# Antibody mutations against a molybdopterin synthase subunit

Our target was the bacterial molybdopterin synthase sulfur carrier subunit, a small protein that delivers sulfur for making the molybdenum cofactor.

Here is its sequence: MATIRIPSTMRTLTRNQADVVIPGATVREVLANLDASYPGIGSKLLDERGAVRRYVNVFLNEDDIRALSELDTPVQDSDRLTLIPAMAGG

And here is our starting antibody Fv: VH: QVQLQQSGPRLVRPSQTLSLTCAISGDSISKTTVVWSWIRQSPSRGLEWLGRTYYKPVWLNDYAVSVKSRITVNPDTSRNQFTLQLNSVTPEDTALYYCARIKFSIENVDYRTFYWGQGTLVTVSS VL: QSALTQPASVSGSPGQSITISCTGTSSEIGDHDYVSWYQQHPDKAPKVLLYEVSNRPSGVSSRFSGSKSGNTASLTISGLQAEDQADYHCSSYDSNGLQVFGGGTKLTVL

This is the structural model for those sequences.
Amino acid sequence: MATIRIPSTMRTLTRNQADVVIPGATVREVLANLDASYPGIGSKLLDERGAVRRYVNVFLNEDDIRALSELDTPVQDSDRLTLIPAMAGG
Amino acid sequence: QVQLQQSGPRLVRPSQTLSLTCAISGDSISKTTVVWSWIRQSPSRGLEWLGRTYYKPVWLNDYAVSVKSRITVNPDTSRNQFTLQLNSVTPEDTALYYCARIKFSIENVDYRTFYWGQGTLVTVSS
Amino acid sequence: QSALTQPASVSGSPGQSITISCTGTSSEIGDHDYVSWYQQHPDKAPKVLLYEVSNRPSGVSSRFSGSKSGNTASLTISGLQAEDQADYHCSSYDSNGLQVFGGGTKLTVL
Repeated sequence: MATIRIPSTMRTLTRNQADVVIPGATVREVLANLDASYPGIGSKLLDERGAVRRYVNVFLNEDDIRALSELDTPVQDSDRLTLIPAMAGG
Repeated sequence: QVQLQQSGPRLVRPSQTLSLTCAISGDSISKTTVVWSWIRQSPSRGLEWLGRTYYKPVWLNDYAVSVKSRITVNPDTSRNQFTLQLNSVTPEDTALYYCARIKFSIENVDYRTFYWGQGTLVTVSS
Repeated sequence: QSALTQPASVSGSPGQSITISCTGTSSEIGDHDYVSWYQQHPDKAPKVLLYEVSNRPSGVSSRFSGSKSGNTASLTISGLQAEDQADYHCSSYDSNGLQVFGGGTKLTVL
């Protein structure tokens, strides 16, 4: 189970929750389970190929997952994912 | 304190390449939490976003459609700066050019800071 | 041609409230909240007033507020002061995530 921090601009998709707890062993699984729990948020995060959208940043704790194993990055209990759209400069 | 210091020629001849530099002090250009942009301003077109560069273990670029065929924005990590190159300029490229930094925070996902350089007026004429 | 439509000018008297509109397409305004407002005094760089529709950076007066309805974002300045006389620009992103600006609005304070 990982805690996912949701930016205010996406919170209407998560029923106004700033943090949600989602299961998954990898970032890919966590994001898939997030979309299953909150339909519509996956299209804000992933493109049609299933890659993270170019203007969205996903951090595992303090590290950008692009510096790790991207969507295949392992996720442990107590890990935090932070979703930061960089579109308007973040 | 972060500062963006612009430099470059103020006069460029038509058909030549306009080249500007934005030097950063007080921050590192290679942060994954920052976006570096070029914007220009003219009386006839107002503010016009030209492009950006940002680091996501590799450097990525996005360019405005209107200039995409002529523009390059390059980071220079060794000098902690980024540049604008605009090829084949015409008098319509005469404008006040700004570099800008937009930074976000992992700890406070809604927090943003914005810095603009001082602006460089570039005239394109013979 | 600006991607976003703003009125060319607005005016108001000290103490009044005024609103500046910024209209685009659904992909530019309606479908997301990445709209920013900038204030620009003569011979100065733009200064951000609001980002993400209604968020004020530190140091920006609470007299500046923002909202969005449909494909129109709005900047409201309450308690208008002489120093509010400036150009105001809205900015957003198109469907490809590329930044776009409005044409700017000149605010005159009587």

The site spanned a strand surface around Phe59 and Ile84, its polar surroundings, and the tail ending at Gly90. I'll prefix antibody residues with HC for heavy chain or LC for light chain, numbering each sequentially; unprefixed residues are the target's.

At the outset, HC Phe104 and HC Ile106 lay against Phe59, HC Asp110 paired with Arg11, and LC Tyr93 held the tail. Bear in mind that these structures and binding effects, however plausible, were computed and not measured.

## LC E52S

The likely effect of LC E52S was that binding got neither stronger nor weaker, so the parent, our best design so far, stayed unchanged. In CDR-L2, the glutamate had rested against Thr9. Serine made no lasting contact, while HC Val35 picked up Gly90. Apparently the glutamate's contact was dispensable.

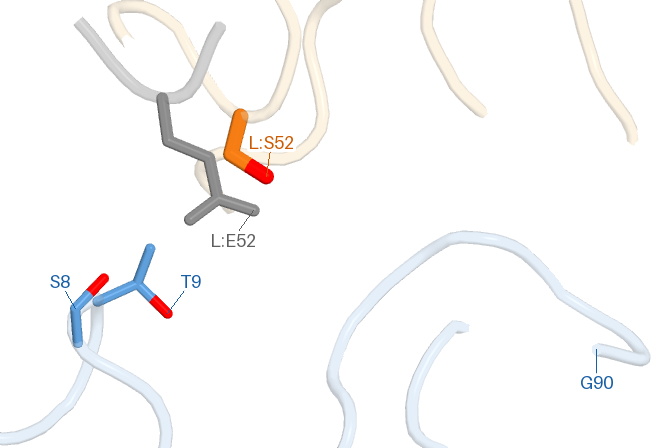
Here is LC E52S near Ser8, Thr9 and Gly90, with the old side chain gray, the new one orange and target residues blue. Dashes in these pictures mark polar contacts in a single prediction; a bond that most other predictions lack is treated as absent in the text.

## HC K56R

Adding HC K56R was expected to tighten binding, and this candidate became the parent. The CDR-H2 lysine had hydrogen-bonded to Asn57 and pressed against Arg66, another positive charge. Arginine remained near Arg66, but settled against Phe59 and formed a salt bridge with Asp64. Perhaps its broad guanidinium group reached that acid more readily in this setting. HC Ile102 and HC Phe114 also gained tail contacts.

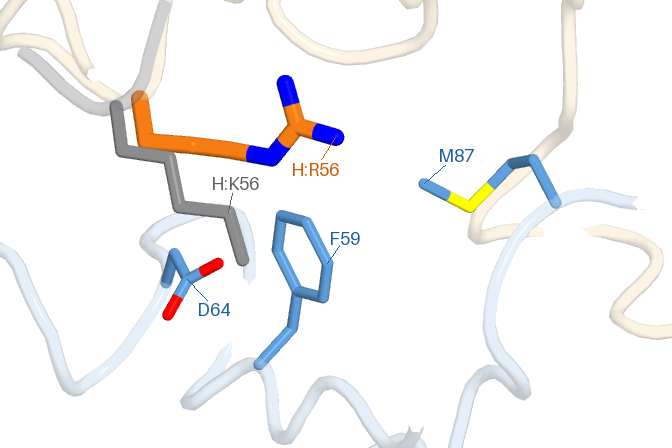
HC K56R appears with Phe59, Asp64 and Met87, the old binder laid onto the new pose.

## HC E107A, LC Y34D and LC N96G

For the candidate with HC E107A, LC Y34D and LC N96G, predicted affinity fell, and we kept the parent. HC Ala107 removed a negative charge near Glu62 and made a backbone hydrogen bond to Arg5, while LC position 96 stayed peripheral. LC Tyr34 had covered Tyr55 and Pro85; aspartate turned to Met87 and Ala88, hydrogen-bonding to the latter's backbone. Uncovering those rings may have been costly, though no mutation was tested alone.

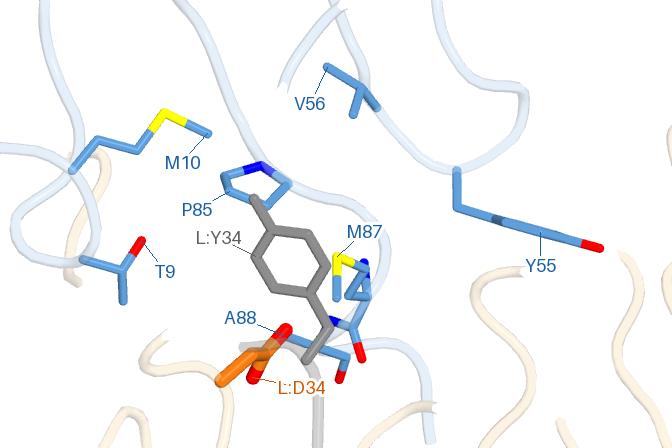
LC Y34D is shown with target residues including Tyr55, Pro85, Met87 and Ala88.

## LC E52L

With LC E52L swapped in, the antibody ended up a weaker predicted binder, so the parent stood. Leucine only grazed Thr9, where glutamate had rested. LC Tyr34 gained a hydrogen bond to Thr9, but both it and LC His32 left Tyr55. Since serine had been tolerated, I suspect the bulky hydrophobic replacement disturbed its neighbours.

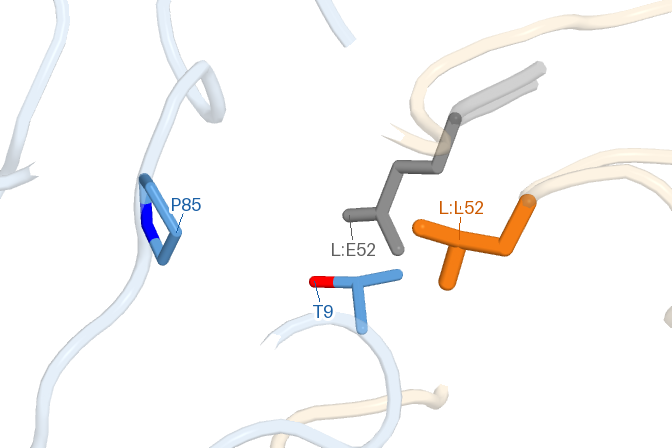
Here is LC E52L with Thr9 and Pro85.

## HC I106Q, HC D110L and LC Y51V

Applied together, HC I106Q, HC D110L and LC Y51V were predicted to be highly detrimental to binding, and were dropped. HC Ile106 had contacted Phe59, Glu62 and Thr82; HC Asp110 had bonded to Ser8 and Arg11; and the framework's LC Tyr51 had met Ala88. The candidate could not be placed reliably, so its contacts were unknown. Making a hydrophobic contact polar, removing a salt bridge and shrinking a ring could each have contributed.

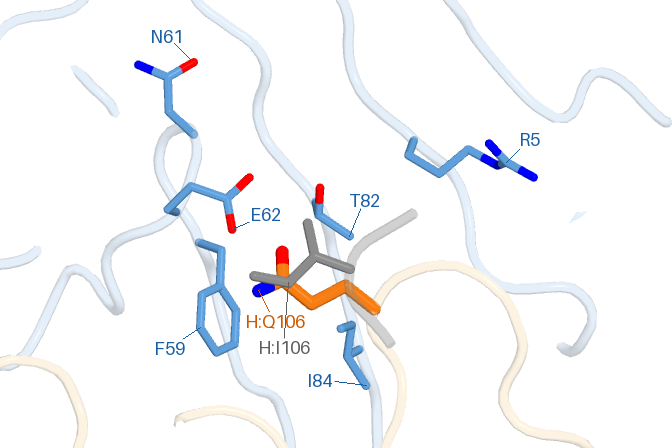
HC I106Q appears with target residues including Phe59, Glu62, Thr82 and Ile84.

## HC F114L

HC F114L rendered the antibody far less potent in predicted binding, and we kept the parent. This CDR-H3 phenylalanine had supported Ala88 and Gly89. With leucine, no dependable binding arrangement emerged. A flat ring plausibly offered these tiny residues a better resting surface than a branched chain did.

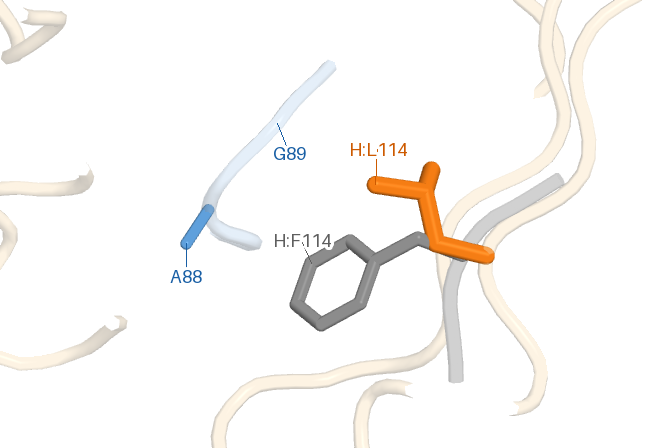
HC F114L is shown with Ala88 and Gly89, the variant laid onto the earlier design's pose.

## HC I106L

The likely effect of HC I106L was that binding got much stronger, giving us a new parent. At this CDR-H3 position, leucine kept isoleucine's backbone hydrogen bond to Arg5 and its contacts with Phe59, Glu62 and Thr82, and also reached Ile84. So did HC Val109, while some tail contacts came and went. Notice that these side chains are isomers: moving a branch probably improved the fit against the strands.

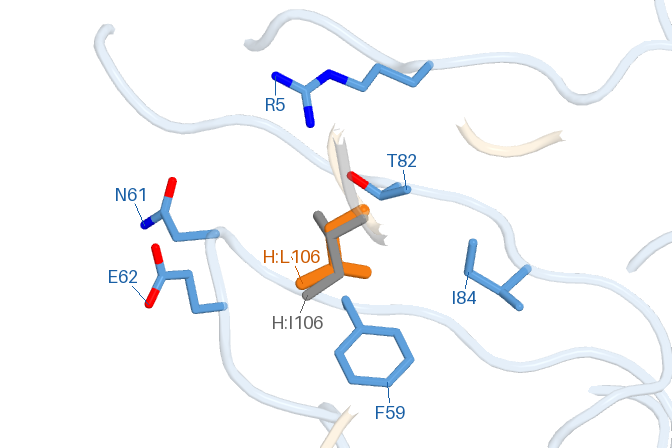
Here is HC I106L among Arg5, Phe59, Asn61, Glu62, Thr82 and Ile84.

## HC R112Y, LC Y34L and LC Y93M

Adding HC R112Y, LC Y34L and LC Y93M was expected to make binding tighter, and all were carried forward. HC Tyr112 preserved arginine's hydrogen bond to the Pro85 backbone and its contact with Met87. In CDR-L1, LC Leu34 kept Tyr55 and Pro85, trading Thr9 and Ala86 for Met87. In CDR-L3, LC Met93 reached Met87 and Gly89 as well as tyrosine's partner, Ala86. A closer hydrophobic enclosure of Met87 may explain the gain, but the credit belonged to the set.

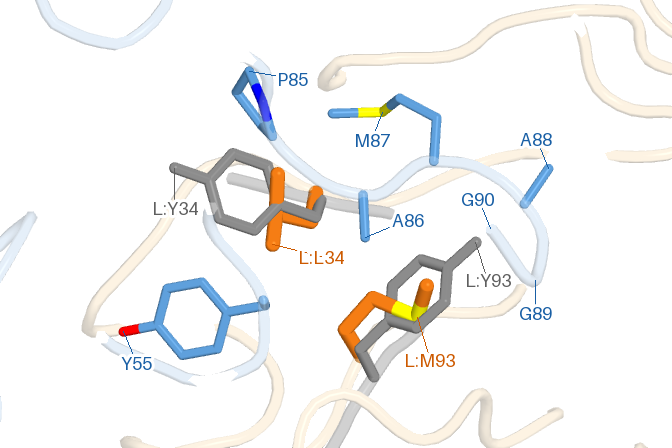
LC Y34L and LC Y93M appear with Tyr55 and the stretch from Pro85 to Gly90.

## HC V109T, LC M93L and LC G97N

For the candidate with HC V109T, LC M93L and LC G97N, computed affinity dropped below that of the parent, which stayed. HC Thr109 kept Arg5 and Ile84 but lost valine's contact with Pro7, and LC Leu93 retained only Gly89. LC Asn97 hydrogen-bonded to Arg54, which glycine had scarcely reached. Those new bonds apparently did not repay the lost packing.

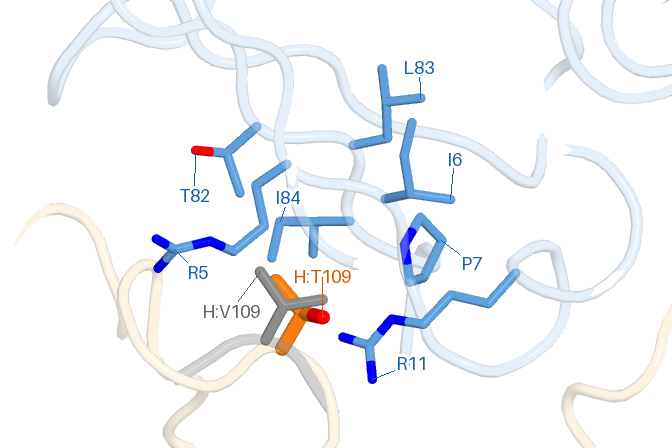
HC V109T is shown with target residues including Arg5, Pro7 and Ile84.

## LC S36L, LC M93H and LC G97Q

Swapping in LC S36L, LC M93H and LC G97Q left a far weaker predicted binder, which we set aside. LC Leu36 and LC Gln97 firmed up marginal contacts with the tail and Tyr55, respectively. LC His93 exchanged methionine's packing for contact with Ala88 and a hydrogen bond to the Met87 backbone. Meanwhile, HC Leu106 lost Ile84 and HC Tyr112 lost its bond to Pro85. The added bulk may have nudged the target out of position.

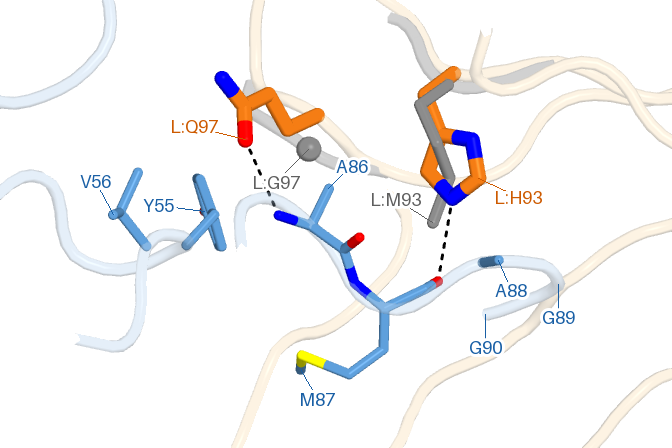
LC M93H and LC G97Q appear with Tyr55, Val56 and Ala86 through Gly90, the old binder laid onto the new pose.

## LC Y51F

Applied to the parent, LC Y51F was predicted to be about neutral for binding, and was not retained. Either ring lay against Met87, suggesting that the hydroxyl mattered little. Elsewhere, HC Glu107 exchanged its backbone hydrogen bond to Arg5 for a salt bridge.

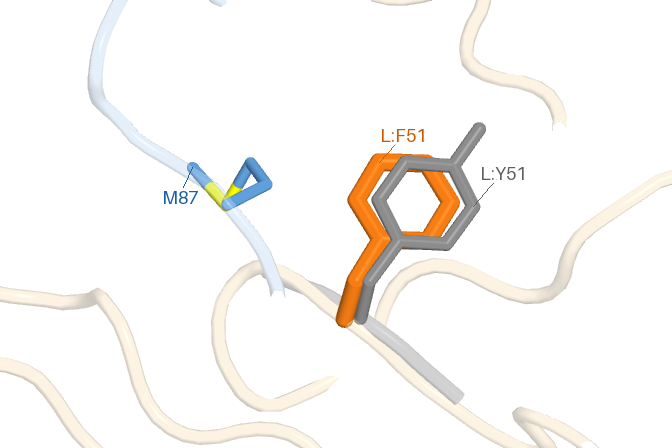
Here is LC Y51F beside Met87.

## HC Y54W

HC Y54W rendered the antibody a less potent binder in the prediction, so the parent remained. The CDR-H2 tyrosine had leaned on Arg66 and hydrogen-bonded to it; tryptophan only brushed Asp64 and Arg66. Its larger ring, lacking the hydroxyl, probably could not reproduce that geometry.

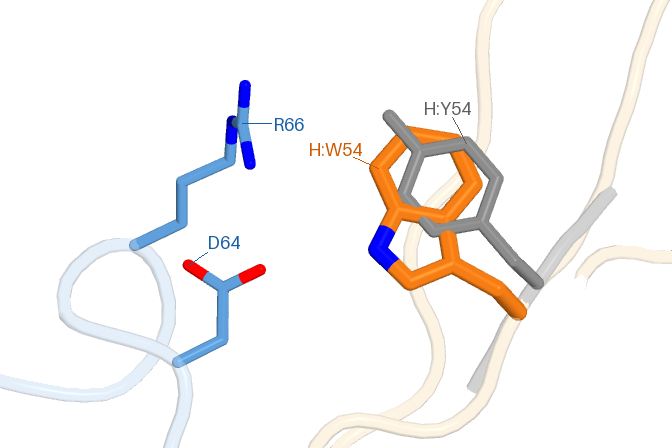
HC Y54W is shown with Asp64 and Arg66.

## LC N96Q

The likely effect of LC N96Q was essentially unchanged binding, and we stayed with the parent. Both amides merely skimmed Arg54, as you might expect at the interface's rim. LC Met93 lost Ala86 without evident cost.

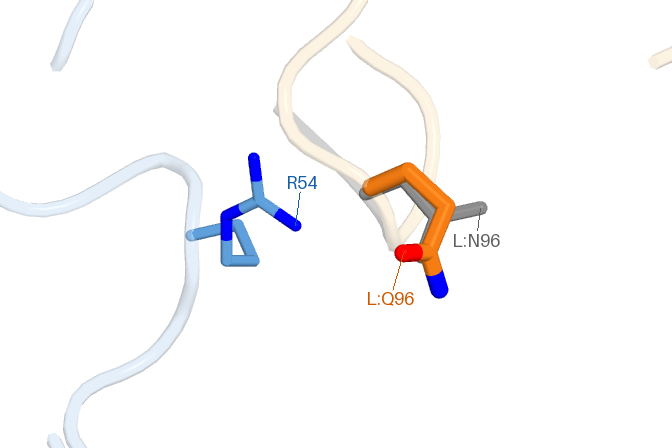
Here is LC N96Q near Arg54.

## HC R56K, LC M93V and LC Q99W

Adding HC R56K, LC M93V and LC Q99W was expected to weaken binding, and none went forward. This time HC Lys56 kept arginine's contacts, including the Asp64 salt bridge, and added a hydrogen bond to Gly90. LC Val93 met Tyr55 and Ala88 instead of Ala86, Met87 and Gly89. LC Trp99 kept Ala88 but lost glutamine's hydrogen bond to the Gly89 backbone. I would suspect the altered hold on the tail, though lysine could also have contributed.

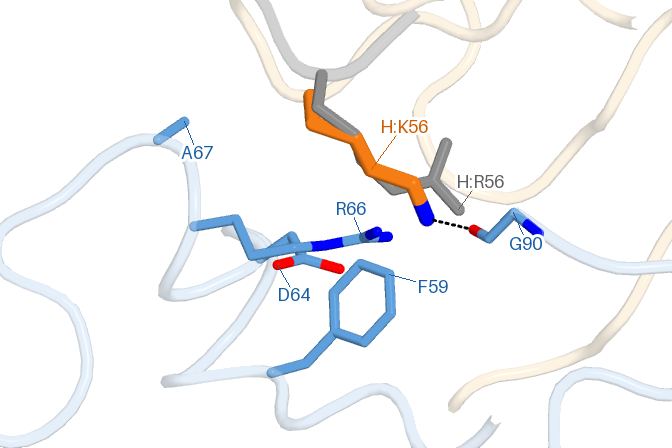
HC R56K appears with Phe59, Asp64, Arg66, Ala67 and Gly90.

## HC F114L on the current parent

For HC F114L on this parent, modelled affinity fell, though less steeply than before, and the mutation was again left out. Phenylalanine had now been supporting Met87 and Ala88. Leucine made no stable contact, and LC Glu52 lost Met87 too, again suggesting that the tail benefited from the ring.

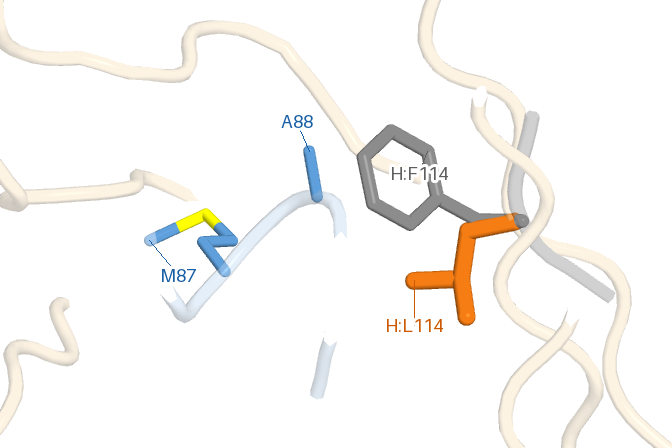
Here is HC F114L with Met87 and Ala88.

## HC I102F

With HC I102F swapped in, we ended up with a weaker predicted binder and kept the parent. The CDR-H3 isoleucine had only lightly met the tail, whereas phenylalanine pressed against Met87, Ala88 and Gly90. HC Arg52 gained tail contacts too, but HC Tyr112 lost its hydrogen bond to Pro85. Perhaps the ring displaced the tail from a better position.

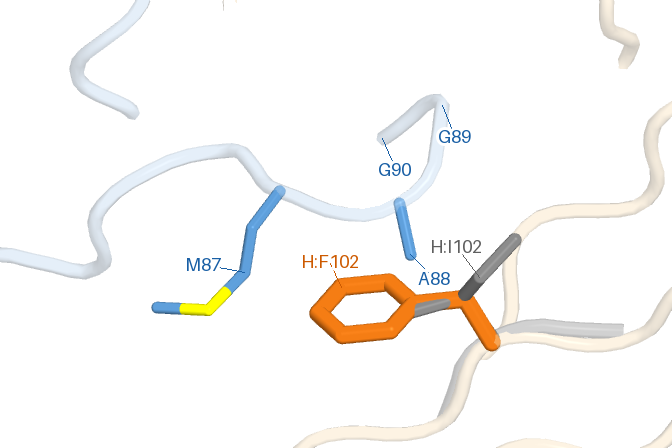
HC I102F is shown with Met87, Ala88, Gly89 and Gly90.

## What this target wanted

The best design carried HC K56R, HC I106L, HC R112Y, LC Y34L and LC Y93M. It was predicted to bind far better than the start, with a confidently modelled interface.

Here is its sequence: VH: QVQLQQSGPRLVRPSQTLSLTCAISGDSISKTTVVWSWIRQSPSRGLEWLGRTYYRPVWLNDYAVSVKSRITVNPDTSRNQFTLQLNSVTPEDTALYYCARIKFSLENVDYYTFYWGQGTLVTVSS VL: QSALTQPASVSGSPGQSITISCTGTSSEIGDHDLVSWYQQHPDKAPKVLLYEVSNRPSGVSSRFSGSKSGNTASLTISGLQAEDQADYHCSSMDSNGLQVFGGGTKLTVL

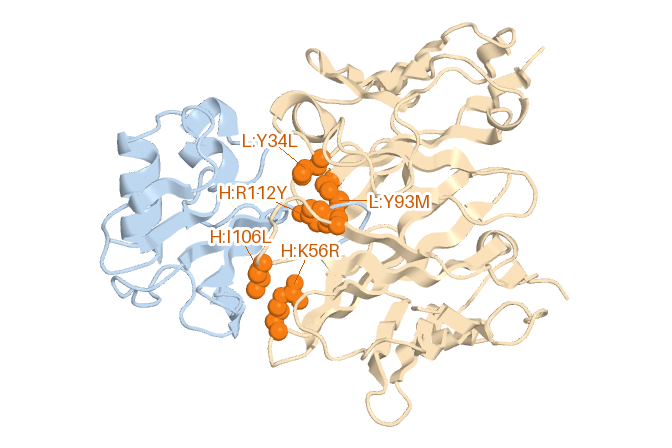
The whole final complex shows the target in pale blue, the binder in pale orange and side chains that differ from the start as orange spheres.

So what did the predictions favor? Over Phe59, Ile84 and Pro7, they favored well-fitted hydrophobic side chains: HC Phe104, HC Val109 and especially HC Leu106, whose benefit was isolated. Around that patch they favored polar partners, with HC Arg56 at Asp64 and HC Tyr54 at Arg66. HC Asp110 held Ser8 and Arg11, though it was never changed alone.

Along the tail, they favored an aromatic ring at HC position 114 and, as a group, HC Tyr112, LC Leu34 and LC Met93 around Met87, with LC Gln99 bonding to Gly89. LC positions 51 and 96 tolerated conservative mutations, and LC position 52 accepted serine.

They argued against leucine at LC position 52 or HC position 114, and against bulkier aromatics at HC positions 54 and 102. Extra contacts often failed to pay when existing packing or hydrogen bonds were lost in exchange.